# Shaping a nanobody against HypA

The target is the hydrogenase maturation factor HypA from Paucidesulfovibrio, possibly a single domain of it: MHEMSLIDSILNILADERSKQNLGKITKVTLQNGKLAGVVTEALLFAWEALTPGTQFEGCEIEVRETPLILRCFSCKKEFEAESAMLAECPECGQEIGHEVVSGREFLIENVEVEDSEGEAGGDTAPTS

The binder is a nanobody of 123 residues that starts as: QVQLQESGGGLVQAGGSLRLSCAASERIDSFGSMGWFRQAPGREREFLAQILLEFGLLYYAESVKDRTTISRDNAKNTVYLEMNNLNADDTGIYFCAAARKPSSLRPEDYDYWGQGTQVTVSS

The site combines a helical face of HypA with a neighboring strand. From the binder's CDR2 loop, Leu52, Phe55, Leu57 and Tyr59 cover a hydrophobic patch that includes the target's Leu6, Ile10, Ile13, Phe107 and Ile109. From CDR3, Leu105 and Arg106 reach the target's acidic Glu17 and Asp16, respectively.

Residues are numbered sequentially along each chain, not by an antibody scheme. All structures and outcomes here are computed predictions, and none comes from an experiment. Each candidate is made from, and compared with, the best design so far, called the working design.

## CDR2 along the helix and strand

Q: What comes of putting isoleucine in place of the binder's Leu58?

A: The swap is predicted to be harmless but no help, so the working design stays as it is. Both residues make a backbone hydrogen bond with the target's Phe107. That bond joins main-chain atoms, which may explain why a similar side chain serves equally well.

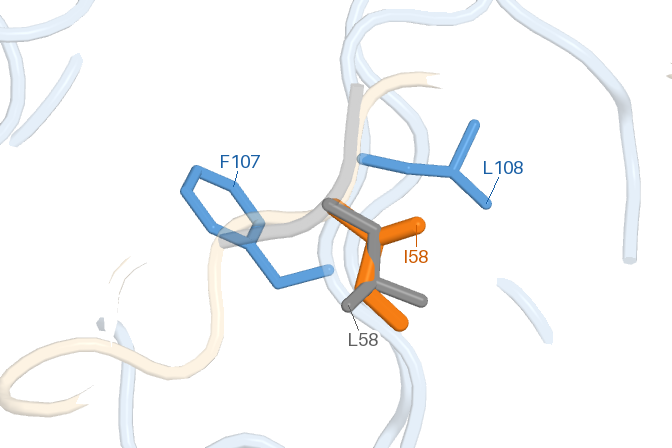
Isoleucine in place of the binder's Leu58, with the old side chain gray, the new one orange and the target's Phe107 and Leu108 blue. Throughout, dashed lines are the polar contacts of just the one model drawn; the text goes by what most predictions agree on, which may be fewer bonds.

Q: How does the binder fare with valine in place of Tyr59?

A: It ranks far worse. Tyrosine lies against the target's Ile13, Glu17 and Ile109 and hydrogen-bonds to Glu17, whereas the valine candidate cannot be placed reliably on HypA. Valine is hydrophobic, but it has no hydroxyl and is probably too short to span these residues.

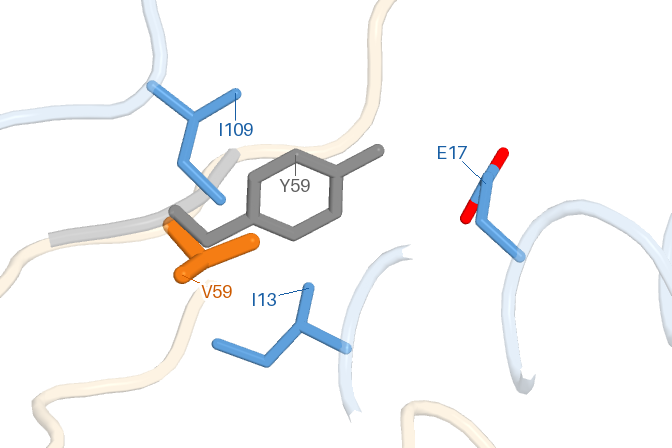
Valine in place of the binder's Tyr59, laid onto the earlier design's pose beside the target's Ile13, Glu17 and Ile109.

Q: And with asparagine in place of Tyr59?

A: This candidate is predicted to bind much more weakly, and its position on the target is uncertain. Asparagine can form hydrogen bonds, but it likely lacks the reach and broad surface that let tyrosine meet both the target's Glu17 and the nearby isoleucines.

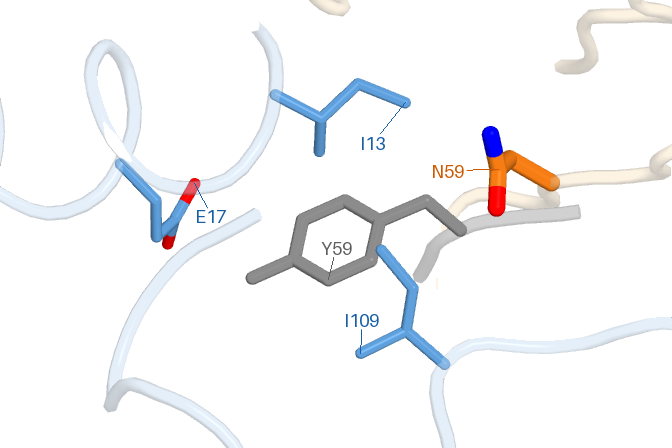
Asparagine in place of the binder's Tyr59, near the target's Ile13, Glu17 and Ile109.

Q: What if the binder takes tryptophan in place of Phe55 and isoleucine in place of Leu57?

A: The pair is expected to hurt badly. In the working design, Phe55 rests on the target's His2, Ser5 and Leu6, while Leu57 nestles among the target's Leu6, Ile10, Phe107 and Leu108. No dependable complex emerges after the swaps. A larger ring or altered branching could spoil the fit, but this candidate cannot separate the two.

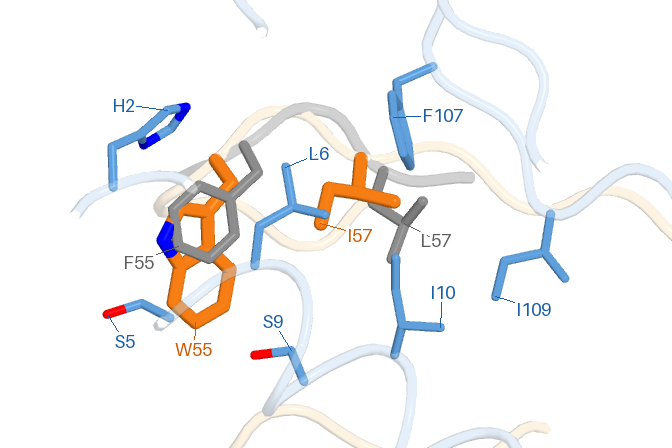
Tryptophan in place of the binder's Phe55 and isoleucine in place of Leu57, with target residues including His2, Leu6, Ile10 and Phe107.

Q: What does aspartate in place of the binder's Gly56 do?

A: It is predicted to stabilize the complex, and this candidate becomes the working design. Glycine only grazes the target's Phe107, while aspartate forms a backbone hydrogen bond with it. Contact with the target's Leu108 also passes from the binder's Leu57 to its framework residue Tyr60. Because the new bond uses the main chain, the benefit may come from a less flexible loop more than from charge.

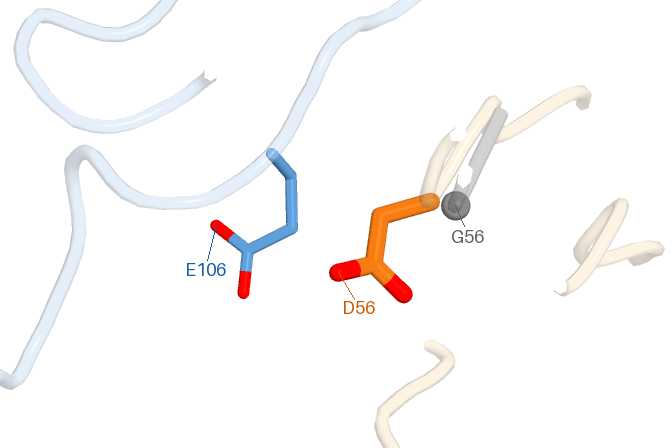
Aspartate in place of the binder's Gly56, beside the target's Glu106.

Q: What follows from alanine in place of Gly32, isoleucine in place of Leu52 and tyrosine in place of Asp56 in the binder?

A: The candidate is predicted to bind more tightly, and all three swaps carry forward. Tyr56 keeps the backbone bond to the target's Phe107 and adds packing against the target's Arg105 and Glu106, whose long side chains offer a ring some surface. Ile52 only brushes the target's Ser9 and Ile13, where leucine rested against Ile13. Position 32, in CDR1, has no lasting contact before or after. Tyrosine makes the visible addition, but the gain belongs to the group.

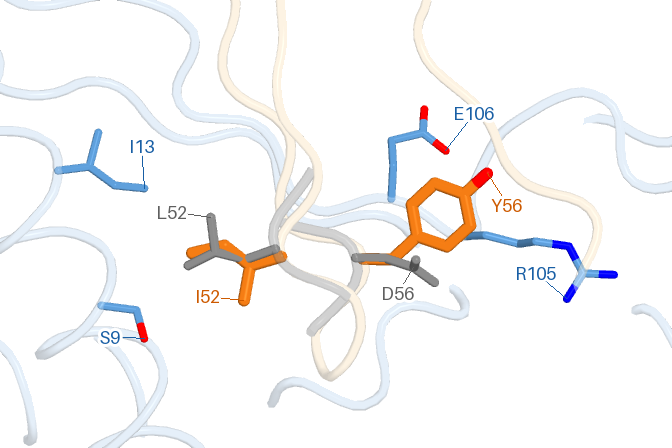
Tyrosine in place of the binder's Asp56 and isoleucine in place of Leu52, with the target's Ser9, Ile13, Arg105 and Glu106.

## CDR3 and CDR2 across the helical face

Q: How is glutamate in place of the binder's Leu105 received?

A: It is predicted to be very harmful. Leucine touches the target's Ile13 and Glu17 and has a backbone hydrogen bond to Asp16, but the glutamate candidate finds no convincing placement. Lost hydrophobic fit is a plausible cause, perhaps compounded by a negative charge beside the target's acidic residues.

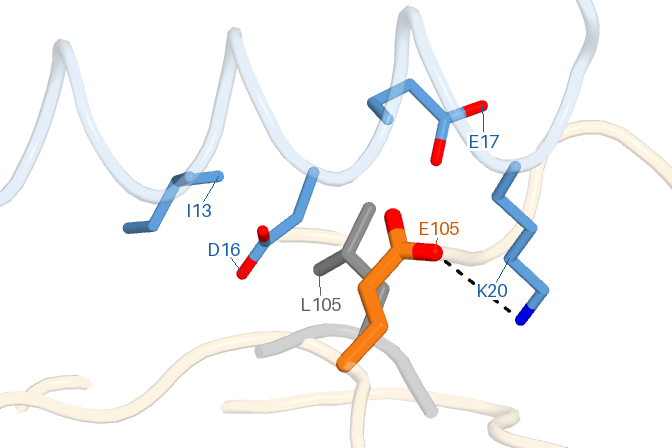
Glutamate in place of the binder's Leu105, near the target's Ile13, Asp16, Glu17 and Lys20.

Q: What about lysine in place of the binder's Tyr56, together with serine in place of Tyr59?

A: The candidate ranks far worse, with no trustworthy bound arrangement. It gives up one ring lying on the target's Arg105 and Glu106 and another lying on Ile13, Glu17 and Ile109. Earlier swaps at position 59 suggest that serine could be enough to explain this, leaving lysine's effect unknown.

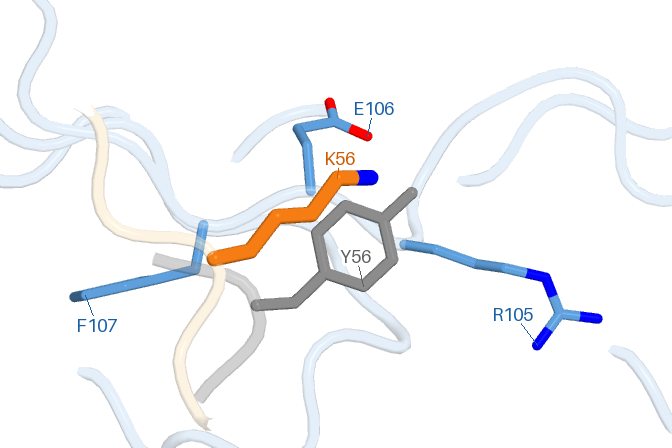
Lysine in place of the binder's Tyr56, with the target's Arg105, Glu106 and Phe107.

Q: Suppose the binder has serine in place of Phe55, methionine in place of Leu58 and threonine in place of Leu105. What then?

A: Much weaker binding is predicted, and the new contacts cannot be read with confidence. In the working design, Leu58 now leans on the target's Glu106 and pairs its backbone with Phe107 and Ile109, while the binder's Phe55 and Leu105 cover opposite ends of the helical face. Small polar replacements probably sacrifice that cover, though no single swap can be blamed.

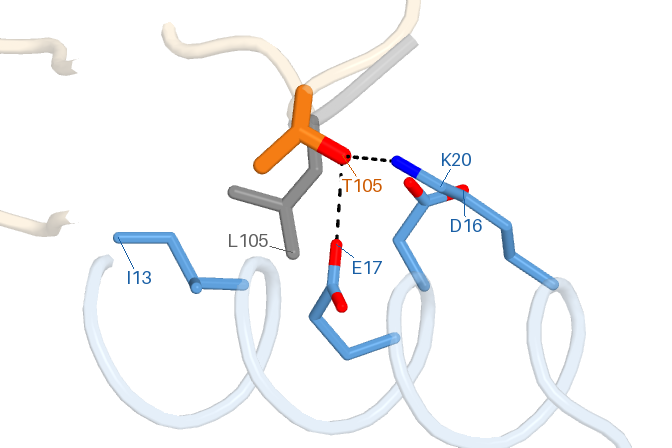
Threonine in place of the binder's Leu105, beside the target's Ile13, Asp16, Glu17 and Lys20.

Q: What happens with phenylalanine in place of the binder's Ile52 and leucine in place of Glu54?

A: Together they are predicted to destabilize the complex severely, leaving its geometry unresolved. Ile52 only skims the target's Ser9 and Ile13, and Glu54 hardly reaches the target's His2. Such light contacts do not explain so large a loss, although the added ring might crowd the loop.

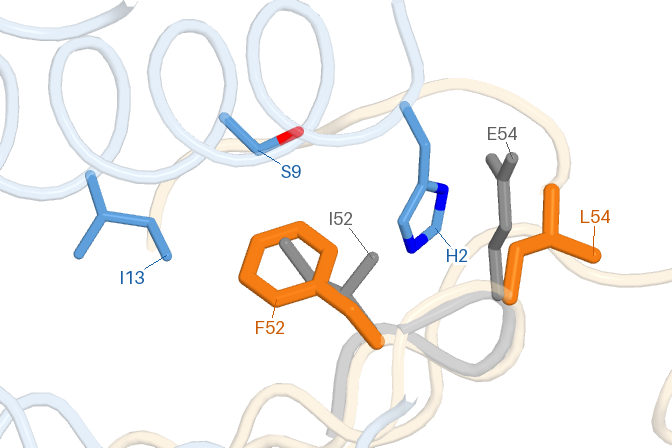
Phenylalanine in place of the binder's Ile52 and leucine in place of Glu54, laid onto the earlier design's pose near the target's His2, Ser9 and Ile13.

Q: How does the binder do with valine in place of Ile52, methionine in place of Phe55 and tyrosine in place of Leu105?

A: It ranks far worse and has no reliable placement. The swaps alter a light contact at position 52, the ring against the target's His2, Ser5 and Leu6, and the leucine against Ile13 and Glu17. All the replacements offer nonpolar surface, which suggests that shape also matters somewhere among these positions.

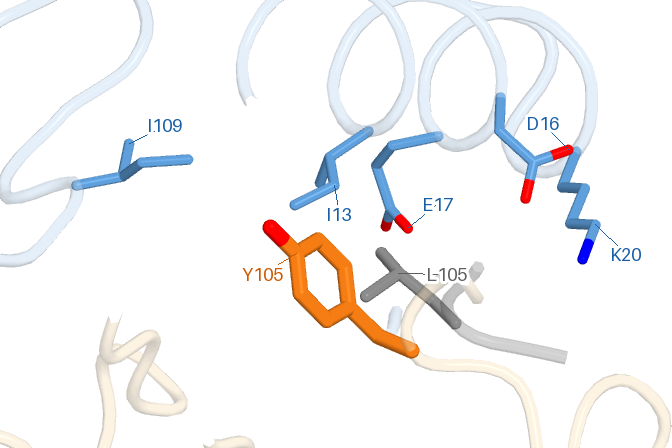
Tyrosine in place of the binder's Leu105, with the target's Ile13, Asp16, Glu17, Lys20 and Ile109.

Q: What is the effect of threonine in place of the binder's Ser33 and tyrosine in place of Arg106?

A: The pair is expected to help, and both swaps enter the working design. Arginine makes a salt bridge with the target's Asp16 and a hydrogen bond to Ser19, whereas tyrosine lies against Asp16 and Lys20. The binder's Ser104 also loses its hydrogen bond to the target's Asp16. Ring packing may outweigh these polar links, for which water competes. Position 33 makes no persistent contact either way, but an indirect contribution remains possible.

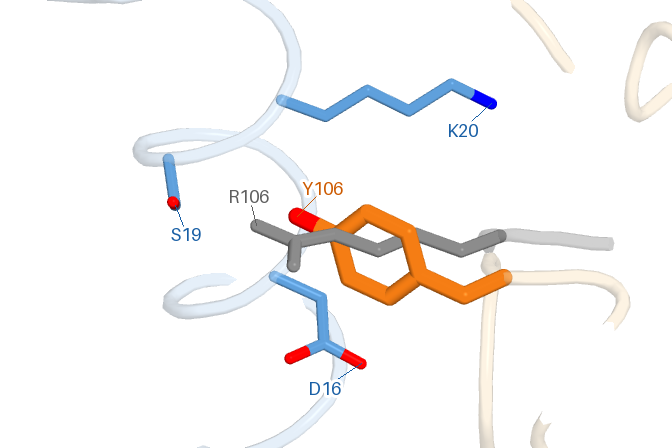
Tyrosine in place of the binder's Arg106, near the target's Asp16, Ser19 and Lys20.

## The strand edge and its flanking contacts

Q: What results from phenylalanine in place of both Leu57 and Leu58, plus asparagine in place of Tyr106, in the binder?

A: The combination is predicted to be very harmful, and no credible bound structure appears. By now Leu57 sits among the target's Leu6, Ile10, Ile13, Phe107 and Ile109, where a ring may not fit. The candidate also changes the strand-pairing Leu58 and removes the ring on the target's Asp16 and Lys20, so the cause stays open.

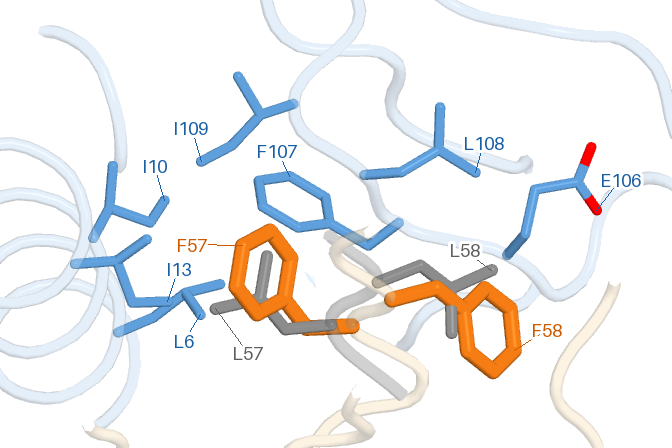
Phenylalanine in place of the binder's Leu57 and Leu58, with target residues including Leu6, Ile10, Glu106, Phe107 and Ile109.

Q: What does proline in place of the binder's Tyr56 bring?

A: This swap is expected to hurt greatly. Packing on the target's Arg105 and Glu106 disappears, and the backbone bond to Phe107 gives way to a faint touch. The binder shifts, bringing its Leu57 against the target's Leu108. Proline restricts the main chain and may prevent the shape needed for strand pairing.

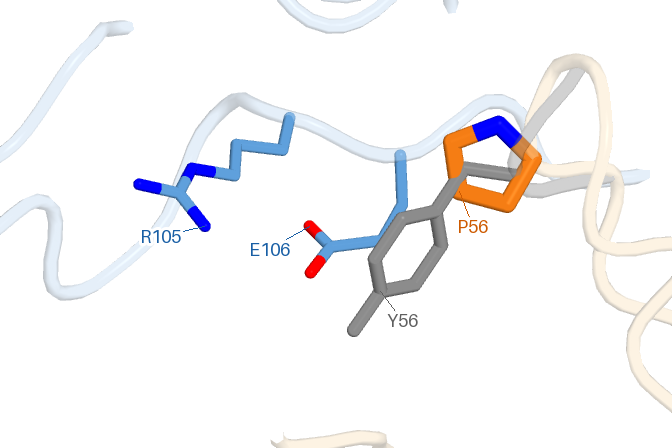
Proline in place of the binder's Tyr56, beside the target's Arg105 and Glu106.

Q: How do tryptophan in place of the binder's Phe55 and isoleucine in place of Leu58 perform together?

A: The candidate is predicted to bind much more weakly. Yet both positions keep their contacts, with tryptophan adding the target's Ser9 and isoleucine adding its Leu108, so the contacts do not explain the loss. Suspicion falls on tryptophan, since this isoleucine swap alone is predicted to be harmless, though that comparison uses the starting design.

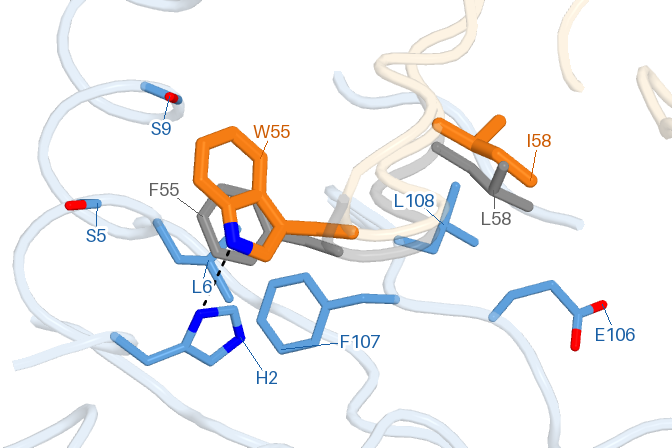
Tryptophan in place of the binder's Phe55 and isoleucine in place of Leu58, with target residues including His2, Leu6, Ser9, Glu106 and Leu108.

Q: Where does the binder stand with phenylalanine in place of Ile52, asparagine in place of Tyr56 and arginine in place of Tyr106?

A: It ranks far worse, and how it would sit on HypA is unclear. Ile52 has no lasting target contact at this stage, while the tyrosines cover the target's Arg105 and Glu106 on one side and Asp16 and Lys20 on the other. Losing those rings, adding bulk at position 52, or both could be responsible.

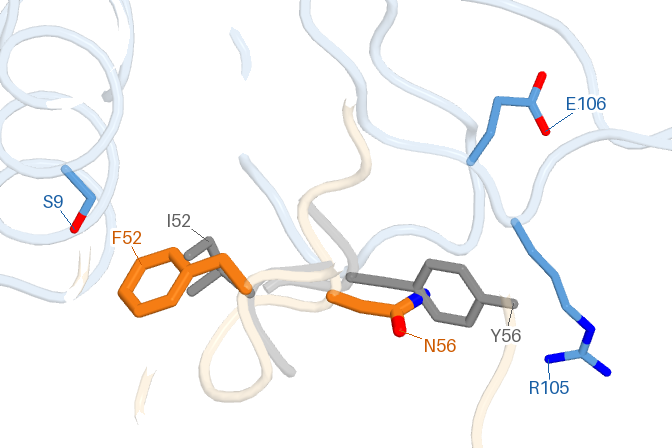
Asparagine in place of the binder's Tyr56 and phenylalanine in place of Ile52, near the target's Ser9, Arg105 and Glu106.

## The whole interface

The best design carries alanine in place of Gly32, threonine in place of Ser33, isoleucine in place of Leu52, and tyrosine in place of both Gly56 and Arg106. It ranks far better than the start, and its interface is predicted with confidence.

Its sequence is: QVQLQESGGGLVQAGGSLRLSCAASERIDSFATMGWFRQAPGREREFLAQIILEFYLLYYAESVKDRTTISRDNAKNTVYLEMNNLNADDTGIYFCAAARKPSSLYPEDYDYWGQGTQVTVSS

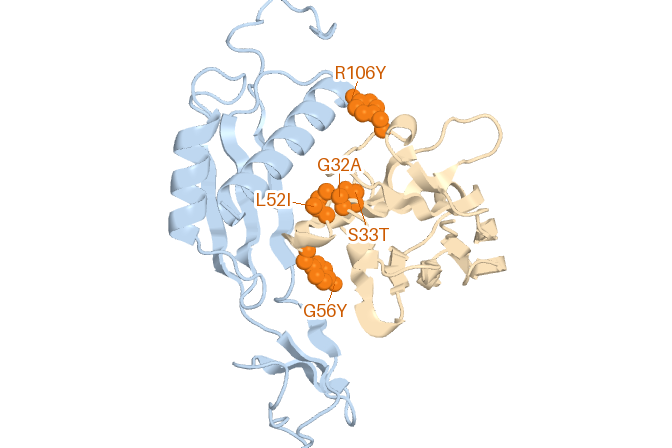
The final complex, with the target pale blue, the binder pale orange and the side chains that differ from the start as orange spheres.

The predictions favor a binder whose CDR2 pairs with the target's strand while covering the adjacent helix. Binder positions 56 and 58 supply backbone bonds to the target's Phe107, with 58 also reaching Ile109. Around them, the preferred side chains are phenylalanine at 55, leucine in the hydrophobic cluster at 57, and tyrosine at 59, which combines packing with a hydrogen bond to the target's Glu17. In the framework, Tyr60 meets the target's Leu108, and Lys65 bonds to the backbone of the target's Glu110.

At the edges, the predictions favor leucine at binder position 105 and tyrosines at 56 and 106, all lying against charged target residues, although each tyrosine arrives alongside other swaps. They argue most directly against short side chains at 59, proline at 56 and glutamate at 105. Larger side chains at 52, 55 and 57 also look risky, on the evidence of combined swaps only.